The target was translation initiation factor 1A from Thermoplasmata.

Target sequence: MFAIADQLLGGSRIHVVCDDKKSRMARIPGKMKRKARVRAGDLLIIRPWDIQDEKADIVFRYSRTQASSLSRRKMLPEEINVF

Starting nanobody, numbered sequentially rather than by an antibody scheme: EVQLVESGGGLVQPGGSLRLSCAASGFTFSKKWMYWVRQAPGKGLEWVATITQDGSDQYYVDSVKGRFTISRDNAKKSLYLQMNSLRAEDTAVYYCARERTFREIAESPPLSSEYRGQGTLVTVSS

Predicted complex (target, then binder):
Amino acid sequence: MFAIADQLLGGSRIHVVCDDKKSRMARIPGKMKRKARVRAGDLLIIRPWDIQDEKADIVFRYSRTQASSLSRRKMLPEEINVF
Amino acid sequence: EVQLVESGGGLVQPGGSLRLSCAASGFTFSKKWMYWVRQAPGKGLEWVATITQDGSDQYYVDSVKGRFTISRDNAKKSLYLQMNSLRAEDTAVYYCARERTFREIAESPPLSSEYRGQGTLVTVSS
């Protein structure tokens, strides 16, 4: 599901606001930490945990350019289309 | 209108303790994640602690872990920060801040003044 980063919490943790309108604590995988810094306002793909739905893993981070492209191509849900 | 009012700052010696309070109004406090952030003189904003809407989880920056405790009272619409074993590097203006919506995140920088209070000064000095 799509999400937007609100606040970095340190220790590979981020508060995200998701396209289902829920807030979650999302974790940055070790591989992604090396390749990209997540910043507030970034568009993300997250996968909620099966048992603790208030927690999630970050699967992908879009660049600003990629997020704008998705917005222009009408590929974002209307609620999250702020790019 | 949303208001956040911090209090409880002051002058304290190293190793001392303070308890900060934040009174919230103008939004559904019990549905929002809440933050403490701080700004040392001449420095940028630093995230300190976060608490979930029901208080079930708390998160801390590593430099304060074990010394600071964030808590909330949803019936009183209040957020707290208990600061123990204070050090000179903890000297800062402390702000309480609320979770933002999608639009607010897109329209403002992180931790912009619209989503935090006026601050309360904590000075840790011998």

All structures and effects on binding were predicted computationally, and none was measured.

## Ala106 to Val

In the Ala106 to Val variant, predicted recognition of the target was improved over the starting design. Ala106, in the binder's CDR3 loop, had touched only target Val82. Valine also reached target Phe83, and binder Phe102 gained a contact with Val82. The branched side chain probably covered this hydrophobic patch more fully, and the variant became the incumbent.

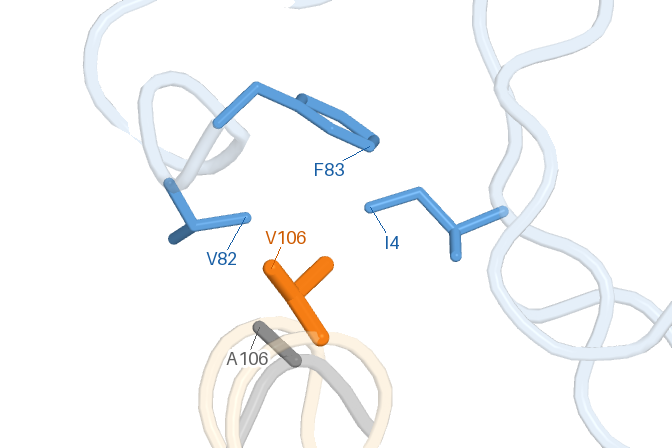
Ala106 (gray) to Val (orange), with target Ile4, Val82 and Phe83 in blue. Here and below, any dashes link polar atoms that lie close in one sampled model; a bond that most other predictions lack is treated as absent in the text.

## Trp33 to Arg

Introduced into CDR1, Trp33 to Arg gave a predicted affinity that was severely compromised. The tryptophan had lain against target His15, Ser23, Arg24 and Met25, whereas the variant could not be placed reliably on the target. Arginine presumably lacked the broad packing surface of the indole, and would have brought a positive charge near Arg24.

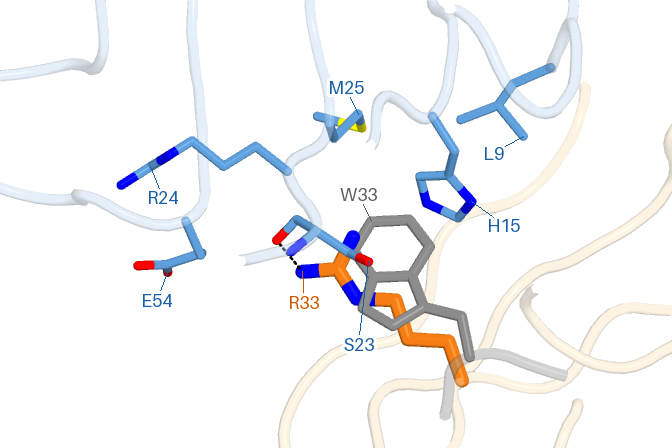
Trp33 to Arg, beside target His15, Ser23, Arg24 and Met25.

## Glu99 to Lys

Glu99 to Lys yielded a binder expected to grip the target far less firmly than the incumbent. This CDR3 glutamate had rested on target His15 and hydrogen-bonded to target Ser23. With lysine, no dependable binding mode emerged, plausibly because its longer, positively charged side chain could not accept that hydrogen bond.

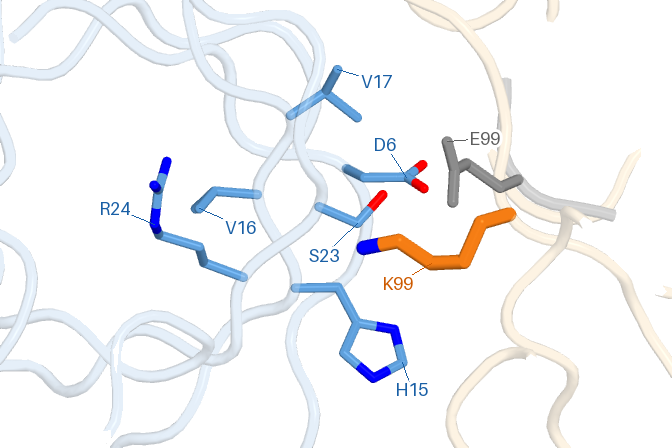
Glu99 to Lys, near target Asp6, His15 and Ser23.

## Tyr59 to Leu and Val106 to Pro

Once Tyr59 to Leu and Val106 to Pro were in the sequence, computed affinity was much lower. In the incumbent, Tyr59 of CDR2 met target Leu9 and Met25, while Val106 met target Val82 and Phe83. Two separate hydrophobic contacts were thus altered together, and with the resulting complex poorly defined, neither substitution could be singled out.

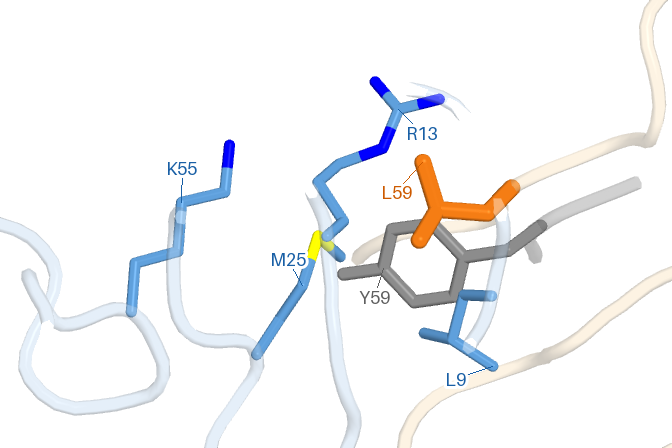
Tyr59 to Leu, with target Leu9, Arg13 and Met25.

## Ile105 to Tyr and Pro110 to Ile

In the variant combining Ile105 to Tyr and Pro110 to Ile, modelled recognition was far poorer than in the incumbent. Within CDR3, Ile105 had fitted against target Ile4, Asp6 and Val17, and Pro110 had grazed target Ala40. The variant found no convincing position. Crowding by the tyrosine or loosening of the loop without its proline could each have contributed.

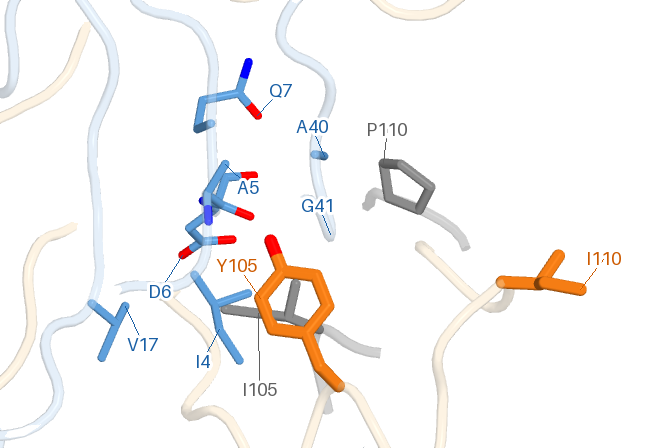
Ile105 to Tyr and Pro110 to Ile, overlaid on the incumbent's pose near target Ile4, Asp6, Val17 and Ala40.

## Tyr59 to Asp

Placed in CDR2, Tyr59 to Asp compromised the predicted affinity. Aspartate formed a salt bridge with target Arg13 but gave up the ring's packing against target Leu9 and Met25. Binder Leu111 also replaced binder Trp47 against target Gln7. The exposed ion pair apparently did not repay the loss of nonpolar contact.

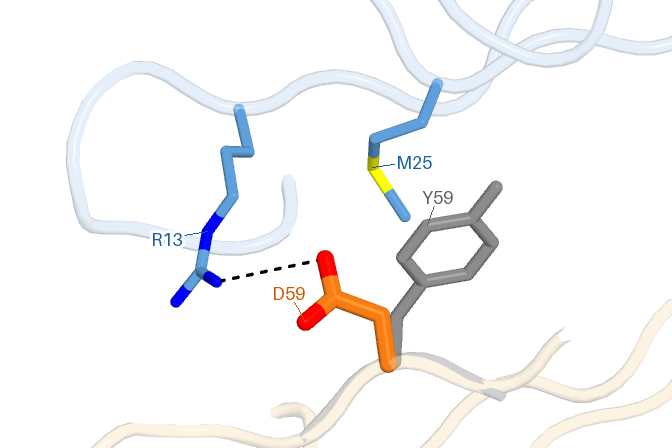
Tyr59 to Asp near target Arg13 and Met25, with the incumbent overlaid on the variant's pose.

## Tyr59 to Trp

Tyr59 to Trp yielded a binder predicted to hold the target about as firmly as the incumbent. Tryptophan kept the contact with target Met25 but not Leu9. Binder Trp47 exchanged target Gln7 for Arg13, and binder Leu111 picked up Gln7. Another aromatic ring therefore seemed acceptable here, but it offered no advantage and tyrosine was retained.

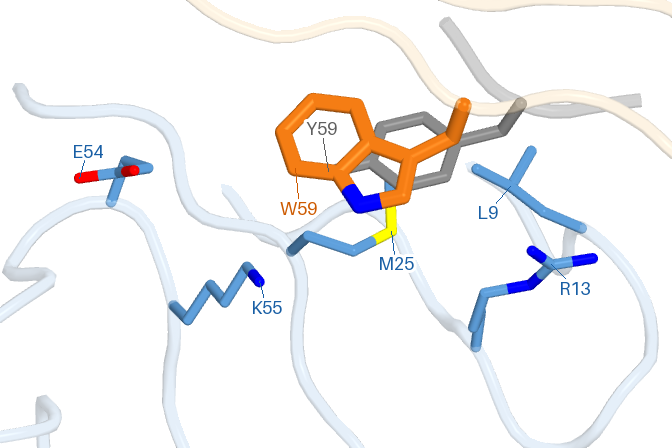
Tyr59 to Trp, among target Leu9, Arg13, Met25, Glu54 and Lys55.

## Val106 to Tyr

With Val106 to Tyr in the sequence, expected affinity was lower. Tyrosine still touched target Val82 and Phe83, but binder Phe102 lost Val82 and binder Trp47 lost target Gln7. Since valine had outperformed both alanine and tyrosine, the site appeared to suit a side chain large enough to reach Phe83 without disturbing its neighbours.

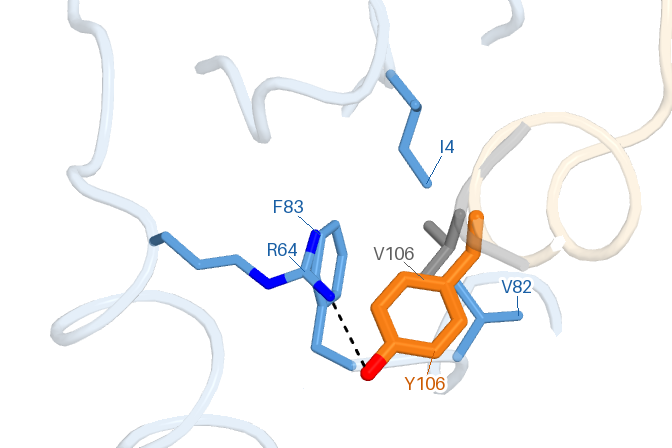
Val106 to Tyr, facing target Ile4, Arg64, Val82 and Phe83.

## Trp33 to Gln

In the Trp33 to Gln variant, predicted recognition was much poorer than in the incumbent. No credible interface replaced the one in which tryptophan spanned target His15, Ser23, Arg24 and Met25. Because neutral glutamine fared badly just as arginine had, loss of the large aromatic face was a likelier common cause than charge repulsion.

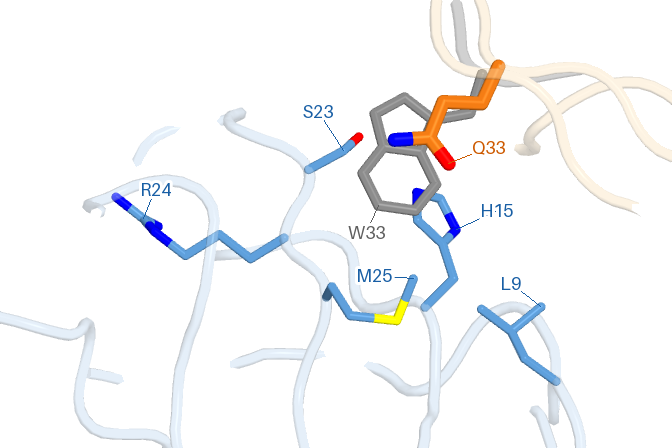
Trp33 to Gln, with target Leu9, His15, Ser23, Arg24 and Met25.

## Arg100 to Tyr

Introduced into CDR3, Arg100 to Tyr gave a sharply reduced computed affinity. Arginine had held target Asp6 through a salt bridge and hydrogen bonds involving the backbone of each residue. The variant's placement was uncertain, but an uncharged ring could not have preserved the salt bridge, which may account for the loss.

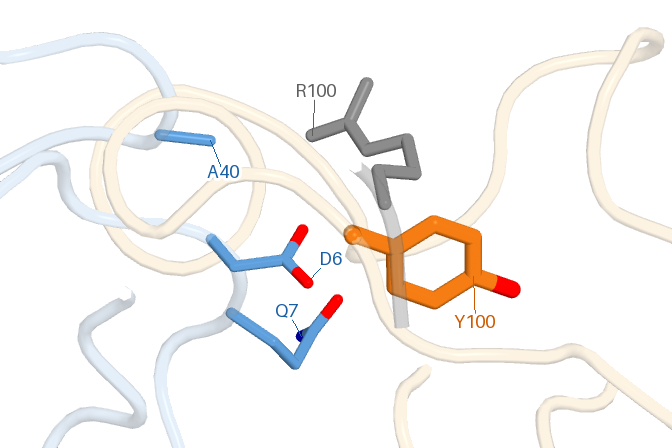
Arg100 to Tyr, superimposed on the incumbent's pose beside target Asp6, Gln7 and Ala40.

## Glu99 to Leu

Glu99 to Leu produced a binder modelled as gripping less firmly than the incumbent. Leucine stayed against target His15 but could not hydrogen-bond to target Ser23. Binder Tyr35 also lost its hydrogen bonds to target Asp6 and His15, and binder Trp33 lost contact with His15. New contacts, including a hydrogen bond from binder Thr50 to that histidine, did not compensate. Glutamate thus seemed to organize a polar network, which leucine upset less than lysine had.

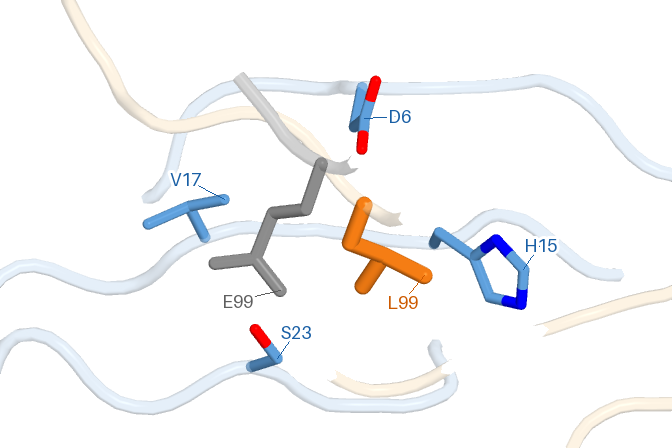
Glu99 to Leu, next to target Asp6, His15, Val17 and Ser23.

## Phe102 to Pro

Once Phe102 to Pro was in the sequence, predicted affinity was much higher. Proline kept this CDR3 position's contacts with target Ile4, Val17, Ile80 and Val82, while those with Cys18 and Glu79 disappeared, as did the hydrogen bond from binder Tyr35 to target Asp6. The contacts alone did not explain the gain. Proline may have stiffened the loop in a suitable shape while still presenting a nonpolar ring. This variant became the incumbent.

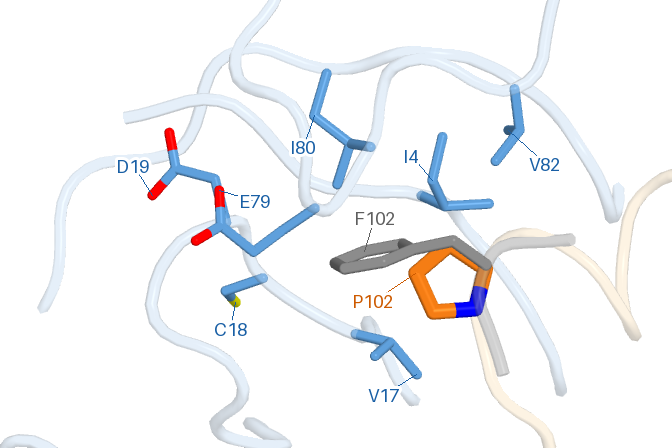
Phe102 to Pro, among target Ile4, Val17, Cys18, Glu79, Ile80 and Val82.

## Tyr59 to Ala and Pro102 to Glu

In the variant carrying Tyr59 to Ala and Pro102 to Glu, computed recognition fell far below that of the incumbent. Tyr59 had been touching target Leu9, Arg13 and Met25, and Pro102 the hydrophobic cluster around target Val17 and Ile80. No trustworthy complex was obtained. Removing the aromatic ring, placing a carboxylate among nonpolar residues, or both could have been responsible.

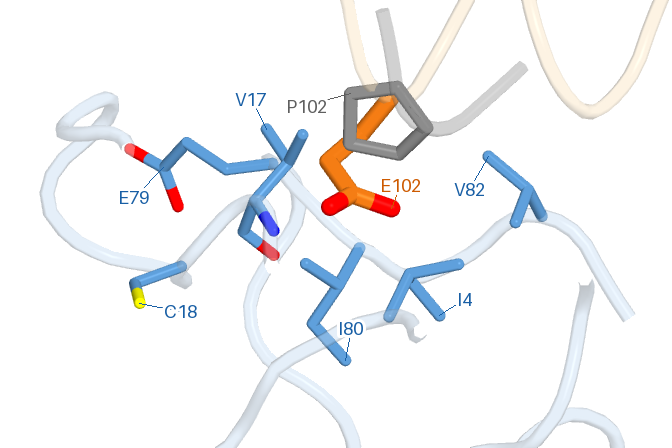
Pro102 to Glu, overlaid on the incumbent's pose near target Ile4, Val17, Ile80 and Val82.

## Ser113 to Pro

Introduced late in CDR3, Ser113 to Pro weakened the predicted affinity. Neither residue made a persistent contact with the target, although binder Tyr59 lost its packing against target Arg13. The effect was probably indirect, perhaps arising from the constraint that proline placed on the backbone near the base of the loop.

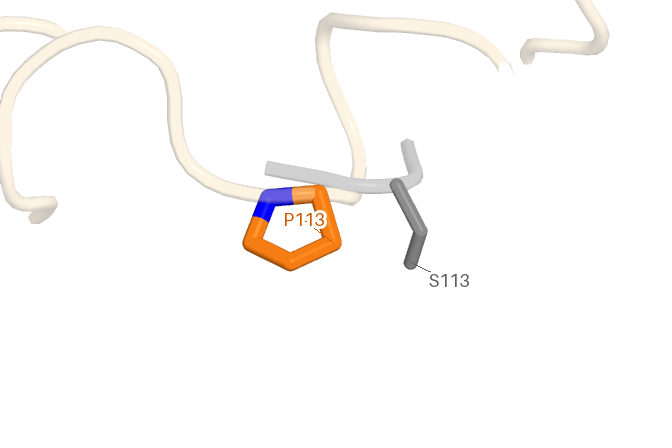
Ser113 to Pro, with no target residue close enough to be shown.

## Gln58 to Lys and Glu114 to Ala

Gln58 to Lys and Glu114 to Ala together yielded a binder expected to grip more firmly than the incumbent. Neither position 58 in CDR2 nor position 114 in CDR3 engaged the target consistently, before or after, so direct contacts offered no explanation. Both substitutions made the binder's net charge more positive, which may have altered longer-range electrostatics. Their contributions were not separated, and both were carried forward.

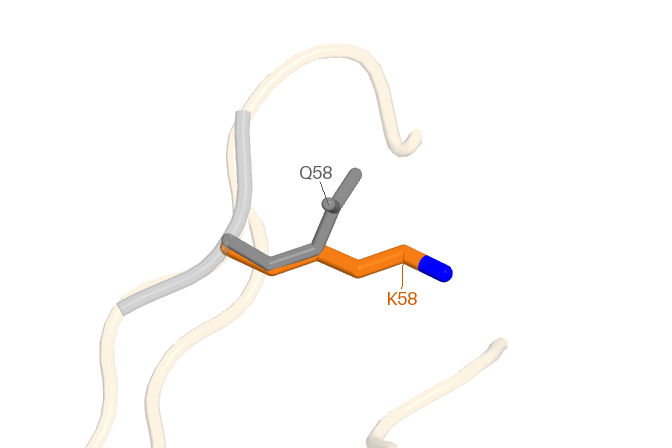
Gln58 to Lys, with no target residue near enough to be drawn.

## Arg100 to Leu and Leu111 to Asp

With Arg100 to Leu and Leu111 to Asp in CDR3, modelled affinity was much lower. Arg100 had paired with target Asp6, whereas Leu111 had only brushed target Gln7. The variant had no well-defined position on the target. Loss of the salt bridge would agree with the result for Arg100 to Tyr, though the added aspartate may also have mattered.

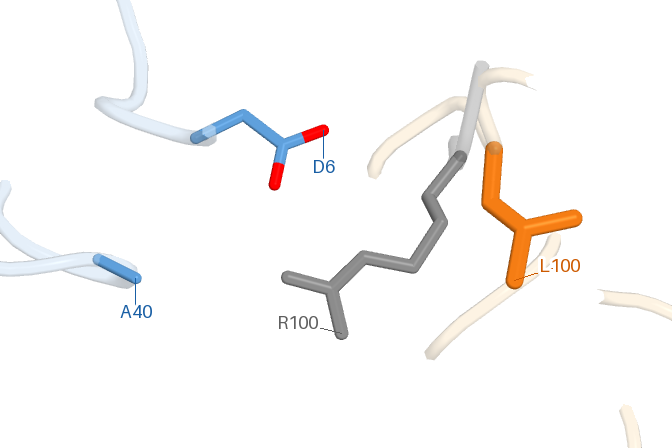
Arg100 to Leu, superimposed on the incumbent's pose beside target Asp6 and Ala40.

## Glu99 to Ile and Arg103 to Met

In the variant with Glu99 to Ile and Arg103 to Met, predicted recognition was far poorer than in the incumbent. Glu99 had engaged target His15 and Ser23, and Arg103, also in CDR3, had leaned on target Val82. The new contacts could not be established. Loss of the glutamate's hydrogen bond was consistent with the other variants at position 99, but the role of methionine remained unresolved.

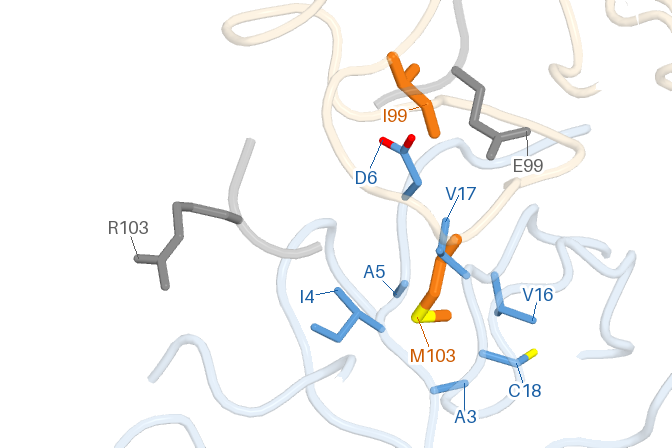
Glu99 to Ile and Arg103 to Met, overlaid on the incumbent's pose near target Ile4, Asp6 and Val17.

## The resulting design and the target's preferences

The best design carried Gln58 to Lys, Phe102 to Pro, Ala106 to Val and Glu114 to Ala. It was predicted to bind far better than the starting nanobody, with a confidently modelled interface.

Final sequence: EVQLVESGGGLVQPGGSLRLSCAASGFTFSKKWMYWVRQAPGKGLEWVATITQDGSDKYYVDSVKGRFTISRDNAKKSLYLQMNSLRAEDTAVYYCARERTPREIVESPPLSSAYRGQGTLVTVSS

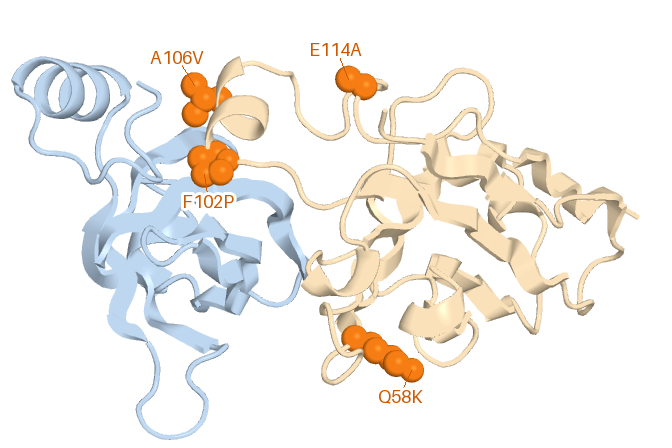
The final complex, with the target in pale blue, the binder in pale orange and the side chains that differ from the start as orange spheres.

The predictions favored a binder that covered the target's strands with aromatic rings and met their polar groups with specific partners. On the binder, this meant tryptophan at 33 over target His15 and Ser23 to Met25, and tyrosine or tryptophan at 59 against target Met25. It also meant glutamate at 99 for target His15 and Ser23, supported by binder Tyr35 at His15, and arginine at 100 for target Asp6.

Against the hydrophobic patch of target Ile4, Val17, Ile80, Val82 and Phe83, the predictions favored compact nonpolar residues in CDR3: proline at 102 and valine at 106, alongside the retained Ile105, which was never varied alone. Lys58 and Ala114 were favored as a pair, without steady contacts of their own.

The predictions argued against polar replacements for binder Trp33, removal of the charges at 99 and 100, exchange of the ring at 59 for a salt bridge, and a bulky ring at 106. The value of proline depended on its location, as it was strongly favored at 102 but disfavored at 113.